The surface that this minibinder covered on its target, a YceI family protein from Actinomycetota, was made mostly of loops, together with a stretch of helix and a little strand. It mixed nonpolar side chains with charged and polar ones.

Target sequence: MSAFPADLTGTWTIDEGHSTVGFAVKHAVVATTRGKFTSYSGGATIDAESPESSSIWVEIDAASVDTGNEQRDGHLKSADFWNAEENPKITYKSTSVKVAGDEVVTTGDLTIGGKTNSVDITWEFGGVAKDPWGNVKAGFEGTATINRSDWGITWNAALETGGFLIADKVKLVLEIEAGKQA

Starting binder, 66 residues: SMENEIKEEIIDKLYEMIIILTQMLRKVENSPDPNSPESRARIEFLKEMIKILLRMIDMLIKEMQQ

A model of the two together, with the target as the first chain:
Amino acid sequence: MSAFPADLTGTWTIDEGHSTVGFAVKHAVVATTRGKFTSYSGGATIDAESPESSSIWVEIDAASVDTGNEQRDGHLKSADFWNAEENPKITYKSTSVKVAGDEVVTTGDLTIGGKTNSVDITWEFGGVAKDPWGNVKAGFEGTATINRSDWGITWNAALETGGFLIADKVKLVLEIEAGKQA
Amino acid sequence: SMENEIKEEIIDKLYEMIIILTQMLRKVENSPDPNSPESRARIEFLKEMIKILLRMIDMLIKEMQQ
């Protein structure tokens, strides 16, 4: 699909109840820890005829991390990781948008633990639909890979045979449903 | 496999124990007198417990890679 449907043009708000803002990181070499944030907001201004002029933003409550393990969640919020007490928000704000074939890539400023780095998110557009009440909804899936050490988040433990307990690479996985504003 | 899924679950629990011990270690390090003989002994004990748990994780990783 080389063009976006015209009804994508507009201002959009993330539907927190039908979206997932998630991450995955390997630990103990072979296992994967998966988590999500349960409190966030975000939106987009999209121009389907000039997609590169579009913008997106996300603001995440850093304390809302949920890995299904209360002890891990507490550790992630501590100064060993993103120190949610001192840095209550994780934010992403796009600085450019590129379209390459069927892919949309946003480049944007990702702030975690008070440090900011530019990150590309690759998006797949899932479609636009109108519900029975006339509300216009759109679906997007975003992925990125980051190195947490770029944000100074380096806590780890060395394994006796070499290697480390927690990988540096973190996969970001965003499954977004957004509603169009009138 | 189910056998590796059980080993992964054990690794998750060992990691949880390491997290708990790490938080305890941080509390002693942030106490009013972290260099007292009592505090130093607590720190050393916690570090040794973490080492044991890391060794257990390492053994499980080796078993899963066979």

Every structure and outcome here was computed, and nothing was measured at the bench.

The binder began with two helices against the target. Helix 1 ran past the target's His27, Gln71, Arg72, His75, Asp80 and Trp155, while helix 2 met the loops around Ala28 and Glu160. Each step altered the baseline, meaning the best design up to that point.

Step 1 put tyrosine in place of Glu16, a helix 1 residue that rested against the target's Gln71. The variant ranked lower and was set aside. It could not be placed reliably on the target, so there were no contacts to explain the loss, though the ring may have been too bulky.

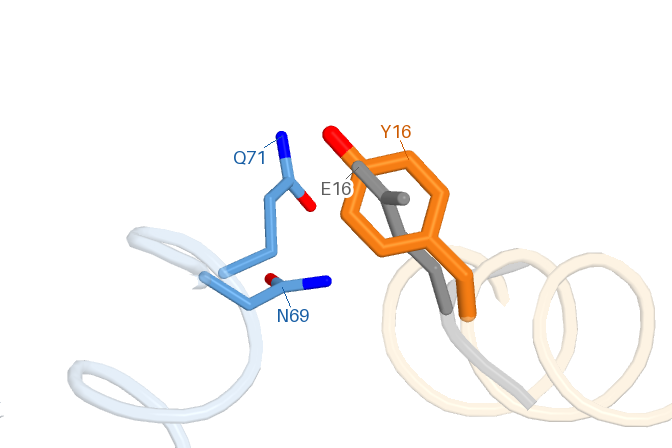
Tyrosine in place of Glu16 near the target's Asn69 and Gln71, with the old side chain gray, the new one orange and target residues blue. Throughout, dashed lines are the polar contacts of just the one model drawn; the description keeps to bonds found in a majority of the models.

Step 2 made two changes on helix 2: serine in place of Asp58 and valine in place of Ile61. Asp58 had hydrogen-bonded to the target's Thr161 while lying close to Glu160, and Ile61 had touched Ala28. The pair came out ahead in the prediction and became the baseline. Ser58 hydrogen-bonded to the backbone of Glu160, and Val61 nestled against Ala28, Val29 and Val30. Relief of repulsion between two acids and a snugger nonpolar fit were both plausible reasons, but could not be told apart.

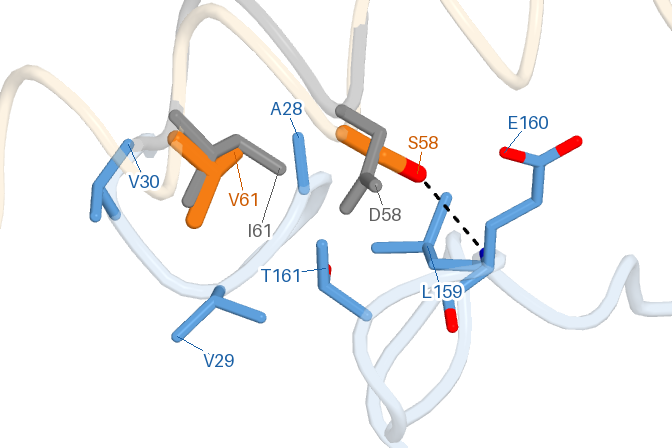
Serine in place of Asp58 and valine in place of Ile61, with the target's Ala28, Val29, Val30, Glu160 and Thr161.

In step 3, methionine went in place of Gln23, which had only grazed the target's Gly74 and His75 from helix 1. This change was expected to enhance affinity and was kept. Met23 lay against His75 and Ser78, suggesting that a flexible nonpolar chain filled this space better than an amide.

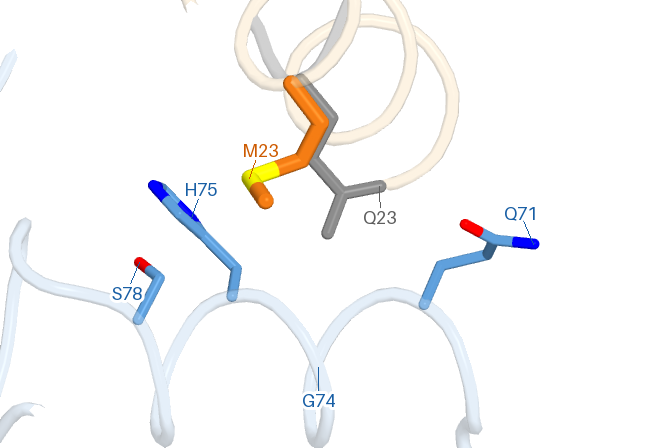
Methionine in place of Gln23, beside the target's Gly74, His75 and Ser78.

Step 4 tried glutamate in place of Asp12, a helix 1 residue hydrogen-bonded to the target's His27. The ranking hardly moved, and the baseline stood. Glu12 kept that bond and added a salt bridge to Arg72. The cost of ordering a longer side chain and shedding its water may have offset the new pairing.

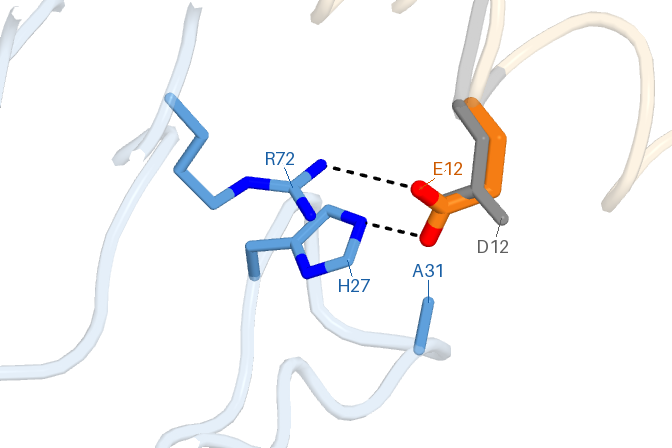
Glutamate in place of Asp12, with the target's His27 and Arg72.

Step 5 placed alanine in place of Glu16, the neighbor of the target's Gln71. The design fell far behind in the prediction and was dropped. Ala16 merely brushed Asn69 and no longer reached Gln71, so the length of glutamate had probably been supplying useful packing.

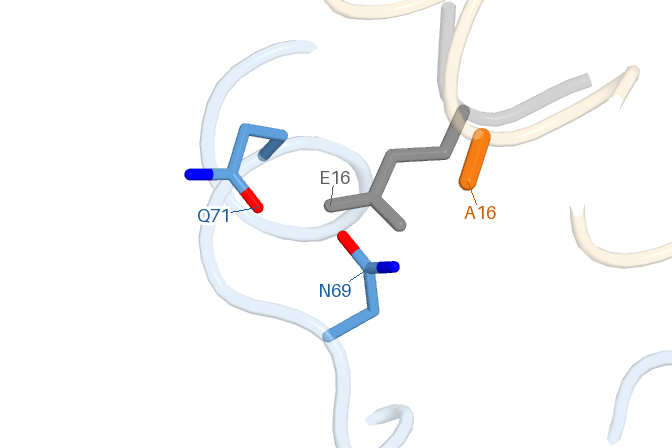
Alanine in place of Glu16, near the target's Asn69 and Gln71.

Step 6 combined glutamate in place of Asp12 with, on helix 2, valine in place of Leu54 and isoleucine in place of Met64. The old residues had contacted the target's His27, Ala157 and Val30, respectively. The result was about level with the baseline and was not adopted. Those contacts survived, Glu12 again paired with Arg72, Val54 also reached Leu159, and the binder's Ile57 settled against Leu165. Extra contacts did not necessarily make a better design.

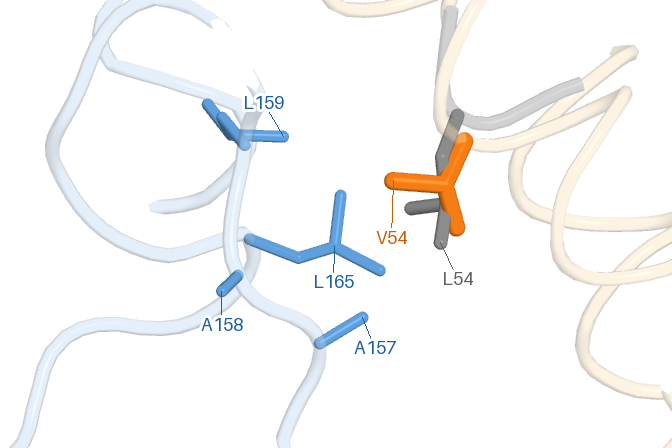
Valine in place of Leu54, with the target's Ala157, Leu159 and Leu165.

Step 7 introduced aspartate in place of Glu16 and arginine in place of Gln65. Glu16 had leaned on the target's Gln71, while Gln65, at the end of helix 2, had skimmed Val29 and Val30. The variant ranked far lower and was discarded. Asp16 traded Gln71 for a salt bridge to Arg72, and Arg65 scarcely met Val29. Packing shifted elsewhere too, with some contacts gained but Met23 losing Ser78 and Val61 losing Val29. Either the shorter acid or a charge beside a nonpolar loop could have been responsible.

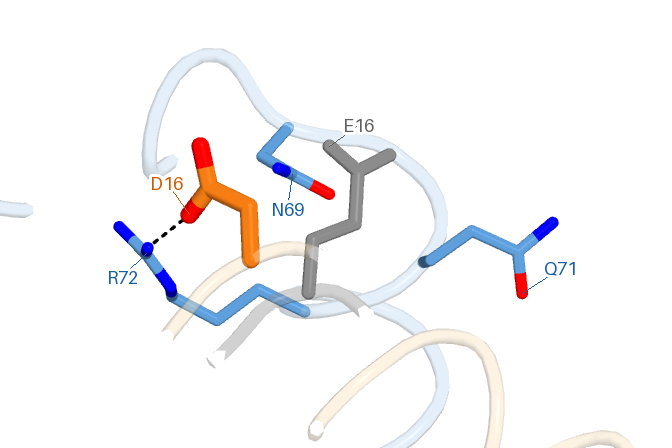
Aspartate in place of Glu16, with the target's Asn69, Gln71 and Arg72.

Step 8 put leucine in place of Ile18 and lysine in place of Ser58. Ile18, on helix 1, had lightly touched the target's Trp155 and Leu165, and Ser58 had bonded to the Glu160 backbone while resting on Thr161. These changes were expected to reduce affinity sharply, and neither was kept. No trustworthy arrangement of the complex emerged. Lysine might seem a natural partner for Glu160, but it may have lacked room, and leucine could also have contributed.

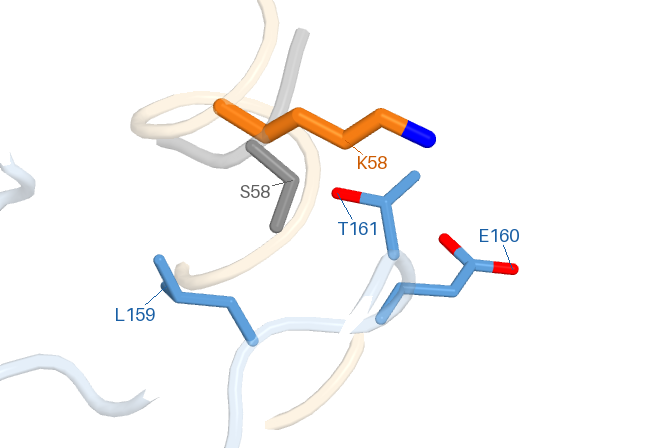
Lysine in place of Ser58, beside the target's Leu159, Glu160 and Thr161.

Step 9 brought arginine in place of both Asp12 and Tyr15, with methionine in place of Ile18. Asp12 had bonded to the target's His27, Tyr15 had sat among His27, Arg72, Leu165 and Ile166, and Ile18 had grazed Trp155 and Leu165. The design came out far behind in the prediction, leaving the baseline intact. Its position on the target was too uncertain to read contacts from, although repulsion between the new arginines and Arg72 was a reasonable guess.

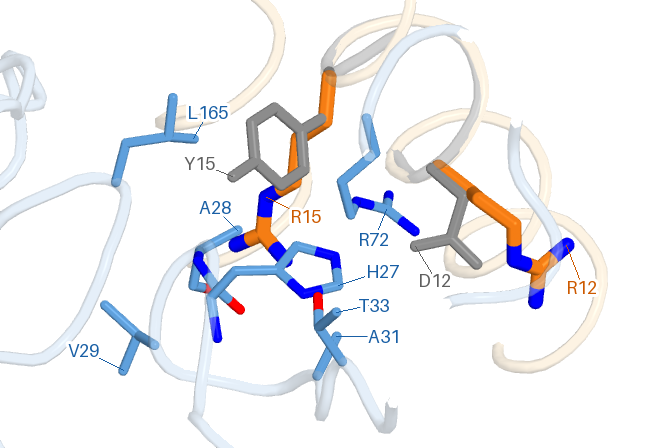
Arginine in place of Tyr15 and Asp12, laid onto the earlier design's pose near the target's His27, Arg72 and Leu165.

Step 10 used isoleucine in place of Glu16, which lay against the target's Gln71, and leucine in place of Gln65, which only just reached Val29 and Val30. This design ranked higher and became the baseline. Ile16 fitted against Asn69 and Arg72, and Leu65 made fuller contact with Val30. Medium-sized nonpolar side chains seemed to suit one or both sites, though neither change was tested alone.

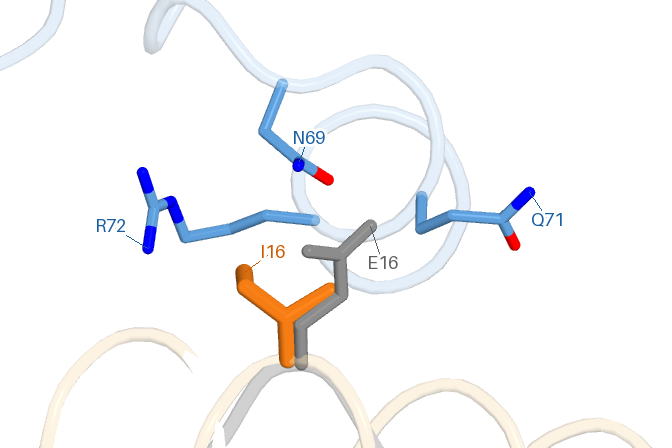
Isoleucine in place of Glu16, with the target's Asn69, Gln71 and Arg72.

Step 11 tested glutamine in place of Arg26, lysine in place of Met64 and isoleucine in place of Leu65. Arg26, on helix 1, had formed a salt bridge with the target's Asp80, and the other two had covered Val30. Predicted affinity dropped steeply, so all three were rejected. Gln26 retained only a hydrogen bond to Asp80, Lys64 still touched Val30, and Ile65 nearly lost it. The missing charge pair, a charge next to valine and looser packing could each have played a part.

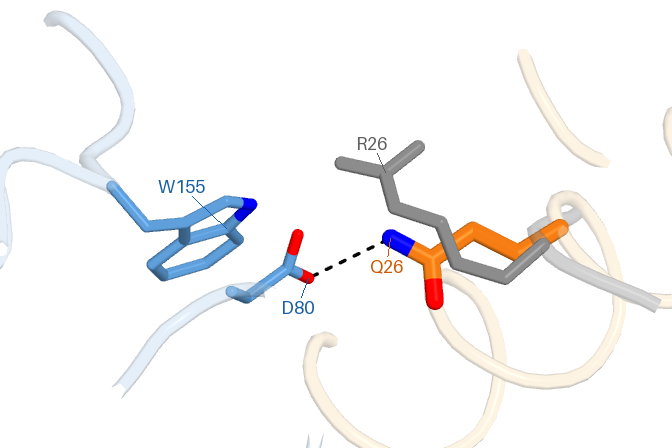
Glutamine in place of Arg26, near the target's Asp80 and Trp155.

Step 12 put arginine in place of Lys62, which lay along the target's Thr161 from helix 2. The two designs ranked about equally, and lysine stayed. Arg62 made the same contact, so either long basic chain appeared to serve.

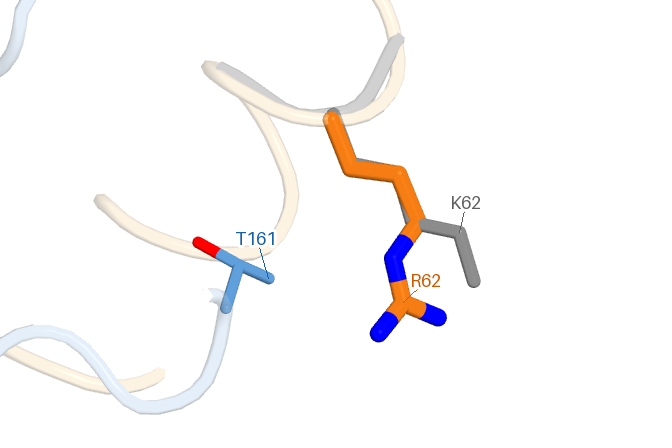
Arginine in place of Lys62, beside the target's Thr161.

Step 13 set glutamate in place of both Asp12 and Tyr15, and arginine in place of Lys47. In this baseline Asp12 already paired with the target's Arg72, Tyr15 touched His27, Arg72, Leu165 and Ile166, and Lys47 on helix 2 had no consistent partner. The combination came out ahead in the prediction, and all three were carried forward. Both glutamates formed salt bridges with Arg72, and Glu15 also hydrogen-bonded to His27 while staying against Leu165. The binder's Ile16 gained Gln71, and its Ile18 lost Leu165. Because Arg47 made no lasting contact and Glu12 had earlier been neutral, Glu15 was the likeliest contributor, but it was never isolated.

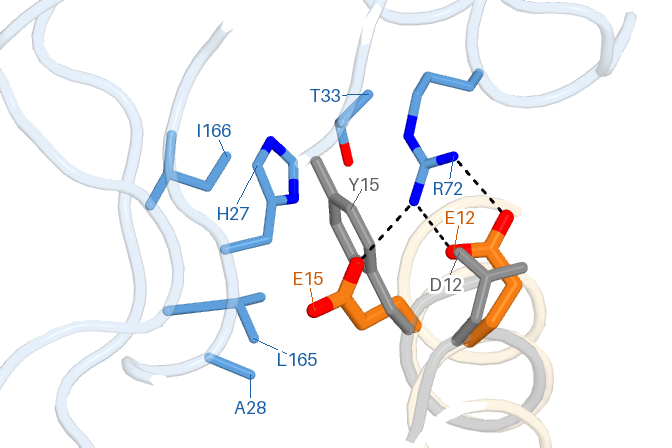
Glutamate in place of Tyr15 and Asp12, with the target's His27, Arg72, Leu165 and Ile166.

Step 14 tried leucine in place of Glu15 and aspartate in place of Arg55. Glu15 had engaged the target's His27, Arg72 and Leu165, and Arg55 on helix 2 had formed a salt bridge with Glu160. The variant ranked lower and was not kept. Leu15 still touched His27 and Leu165 but offered no polar bonds, Asp55 faced the like charge of Glu160, and Ile16 slipped off Gln71. Poorer charge matching at either site probably mattered.

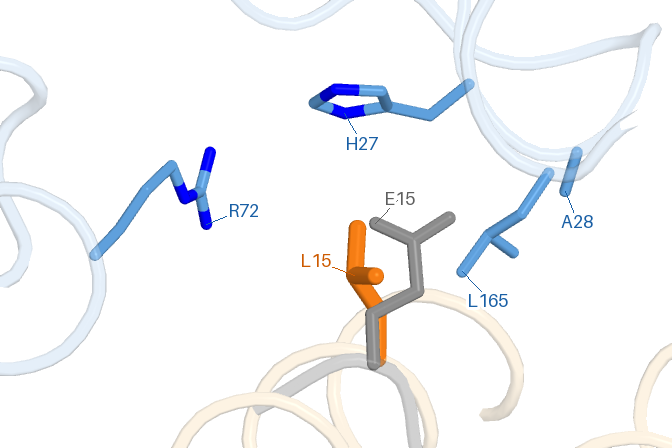
Leucine in place of Glu15, near the target's His27, Arg72 and Leu165.

Step 15 introduced arginine in place of Asn30 on helix 1 and alanine in place of Glu48 on helix 2, where neither original residue had regularly met the target. Expected affinity was essentially unchanged, and the baseline held. The new side chains found no stable partners either, which likely explained the tie.

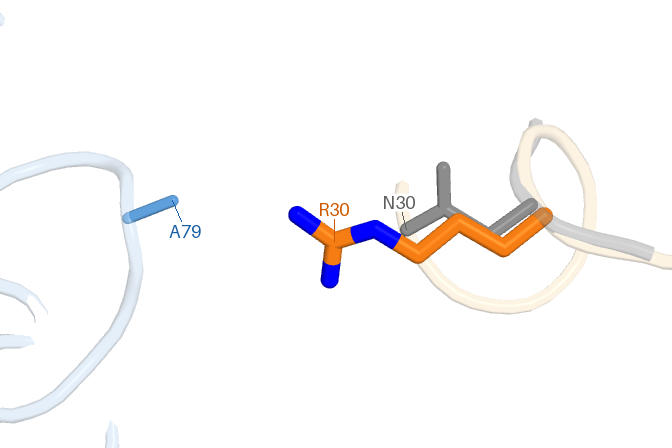
Arginine in place of Asn30, with the target's Ala79.

Step 16 combined leucine in place of Ile20, phenylalanine in place of Met23 and tyrosine in place of Ile57. Ile20 had rested on the target's Gln71 and Met23 on His75 and Ser78, while Ile57 had brushed Ala28, Leu159 and Leu165. The design ranked much lower and was set aside. Without a dependable model of the complex the cause stayed open, though two new rings may have crowded the interface.

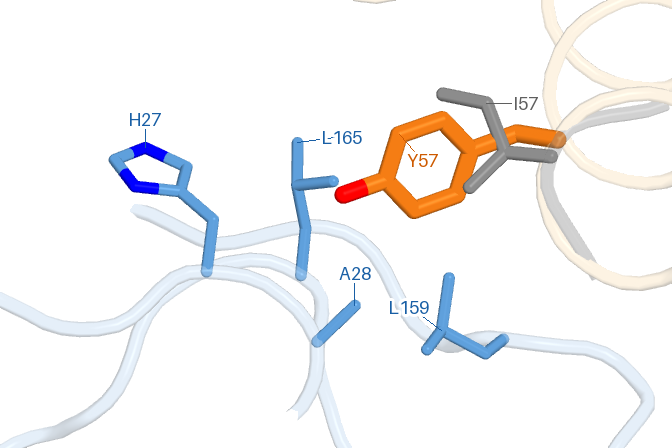
Tyrosine in place of Ile57, near the target's Ala28, Leu159 and Leu165.

The best design overall came from step 13. It ranked far higher than the start and had a confidently predicted interface, carrying Glu12, Glu15, Ile16, Met23, Arg47, Ser58, Val61 and Leu65 as its changes.

Final sequence: SMENEIKEEIIEKLEIMIIILTMMLRKVENSPDPNSPESRARIEFLREMIKILLRMISMLVKEMLQ

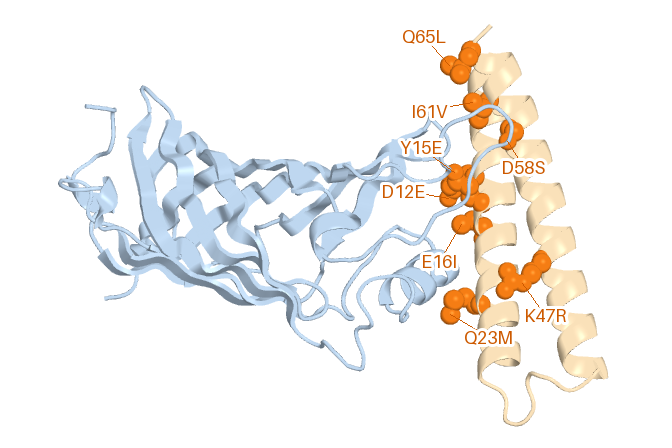
The whole final complex, with the target pale blue, the binder pale orange and side chains that differ from the start as orange spheres.

On binder helix 1, the predictions favored acids at positions 12 and 15 facing the target's Arg72 and His27, and arginine at 26 opposite Asp80. Between them, the best design laid isoleucines at 16, 19 and 20 and methionine at 23 along the target from Asn69 to Ser78, with Thr22 against Trp155. On helix 2, the predictions favored arginine at 55 and a small, uncharged hydrogen-bonding residue at 58 beside the target's Glu160, along with nonpolar side chains at 61, 64 and 65 over the loop from Ala28 to Val30. Leucine or valine appeared to serve at 54, and lysine or arginine at 62.

The designs that ranked lower pointed to what to avoid, although many carried several changes at once: like charges near the target's Arg72 or Glu160, loss of the Asp80 salt bridge, charges beside Val30, a short or aromatic side chain at binder position 16, and extra bulk at 23, 57 or 58.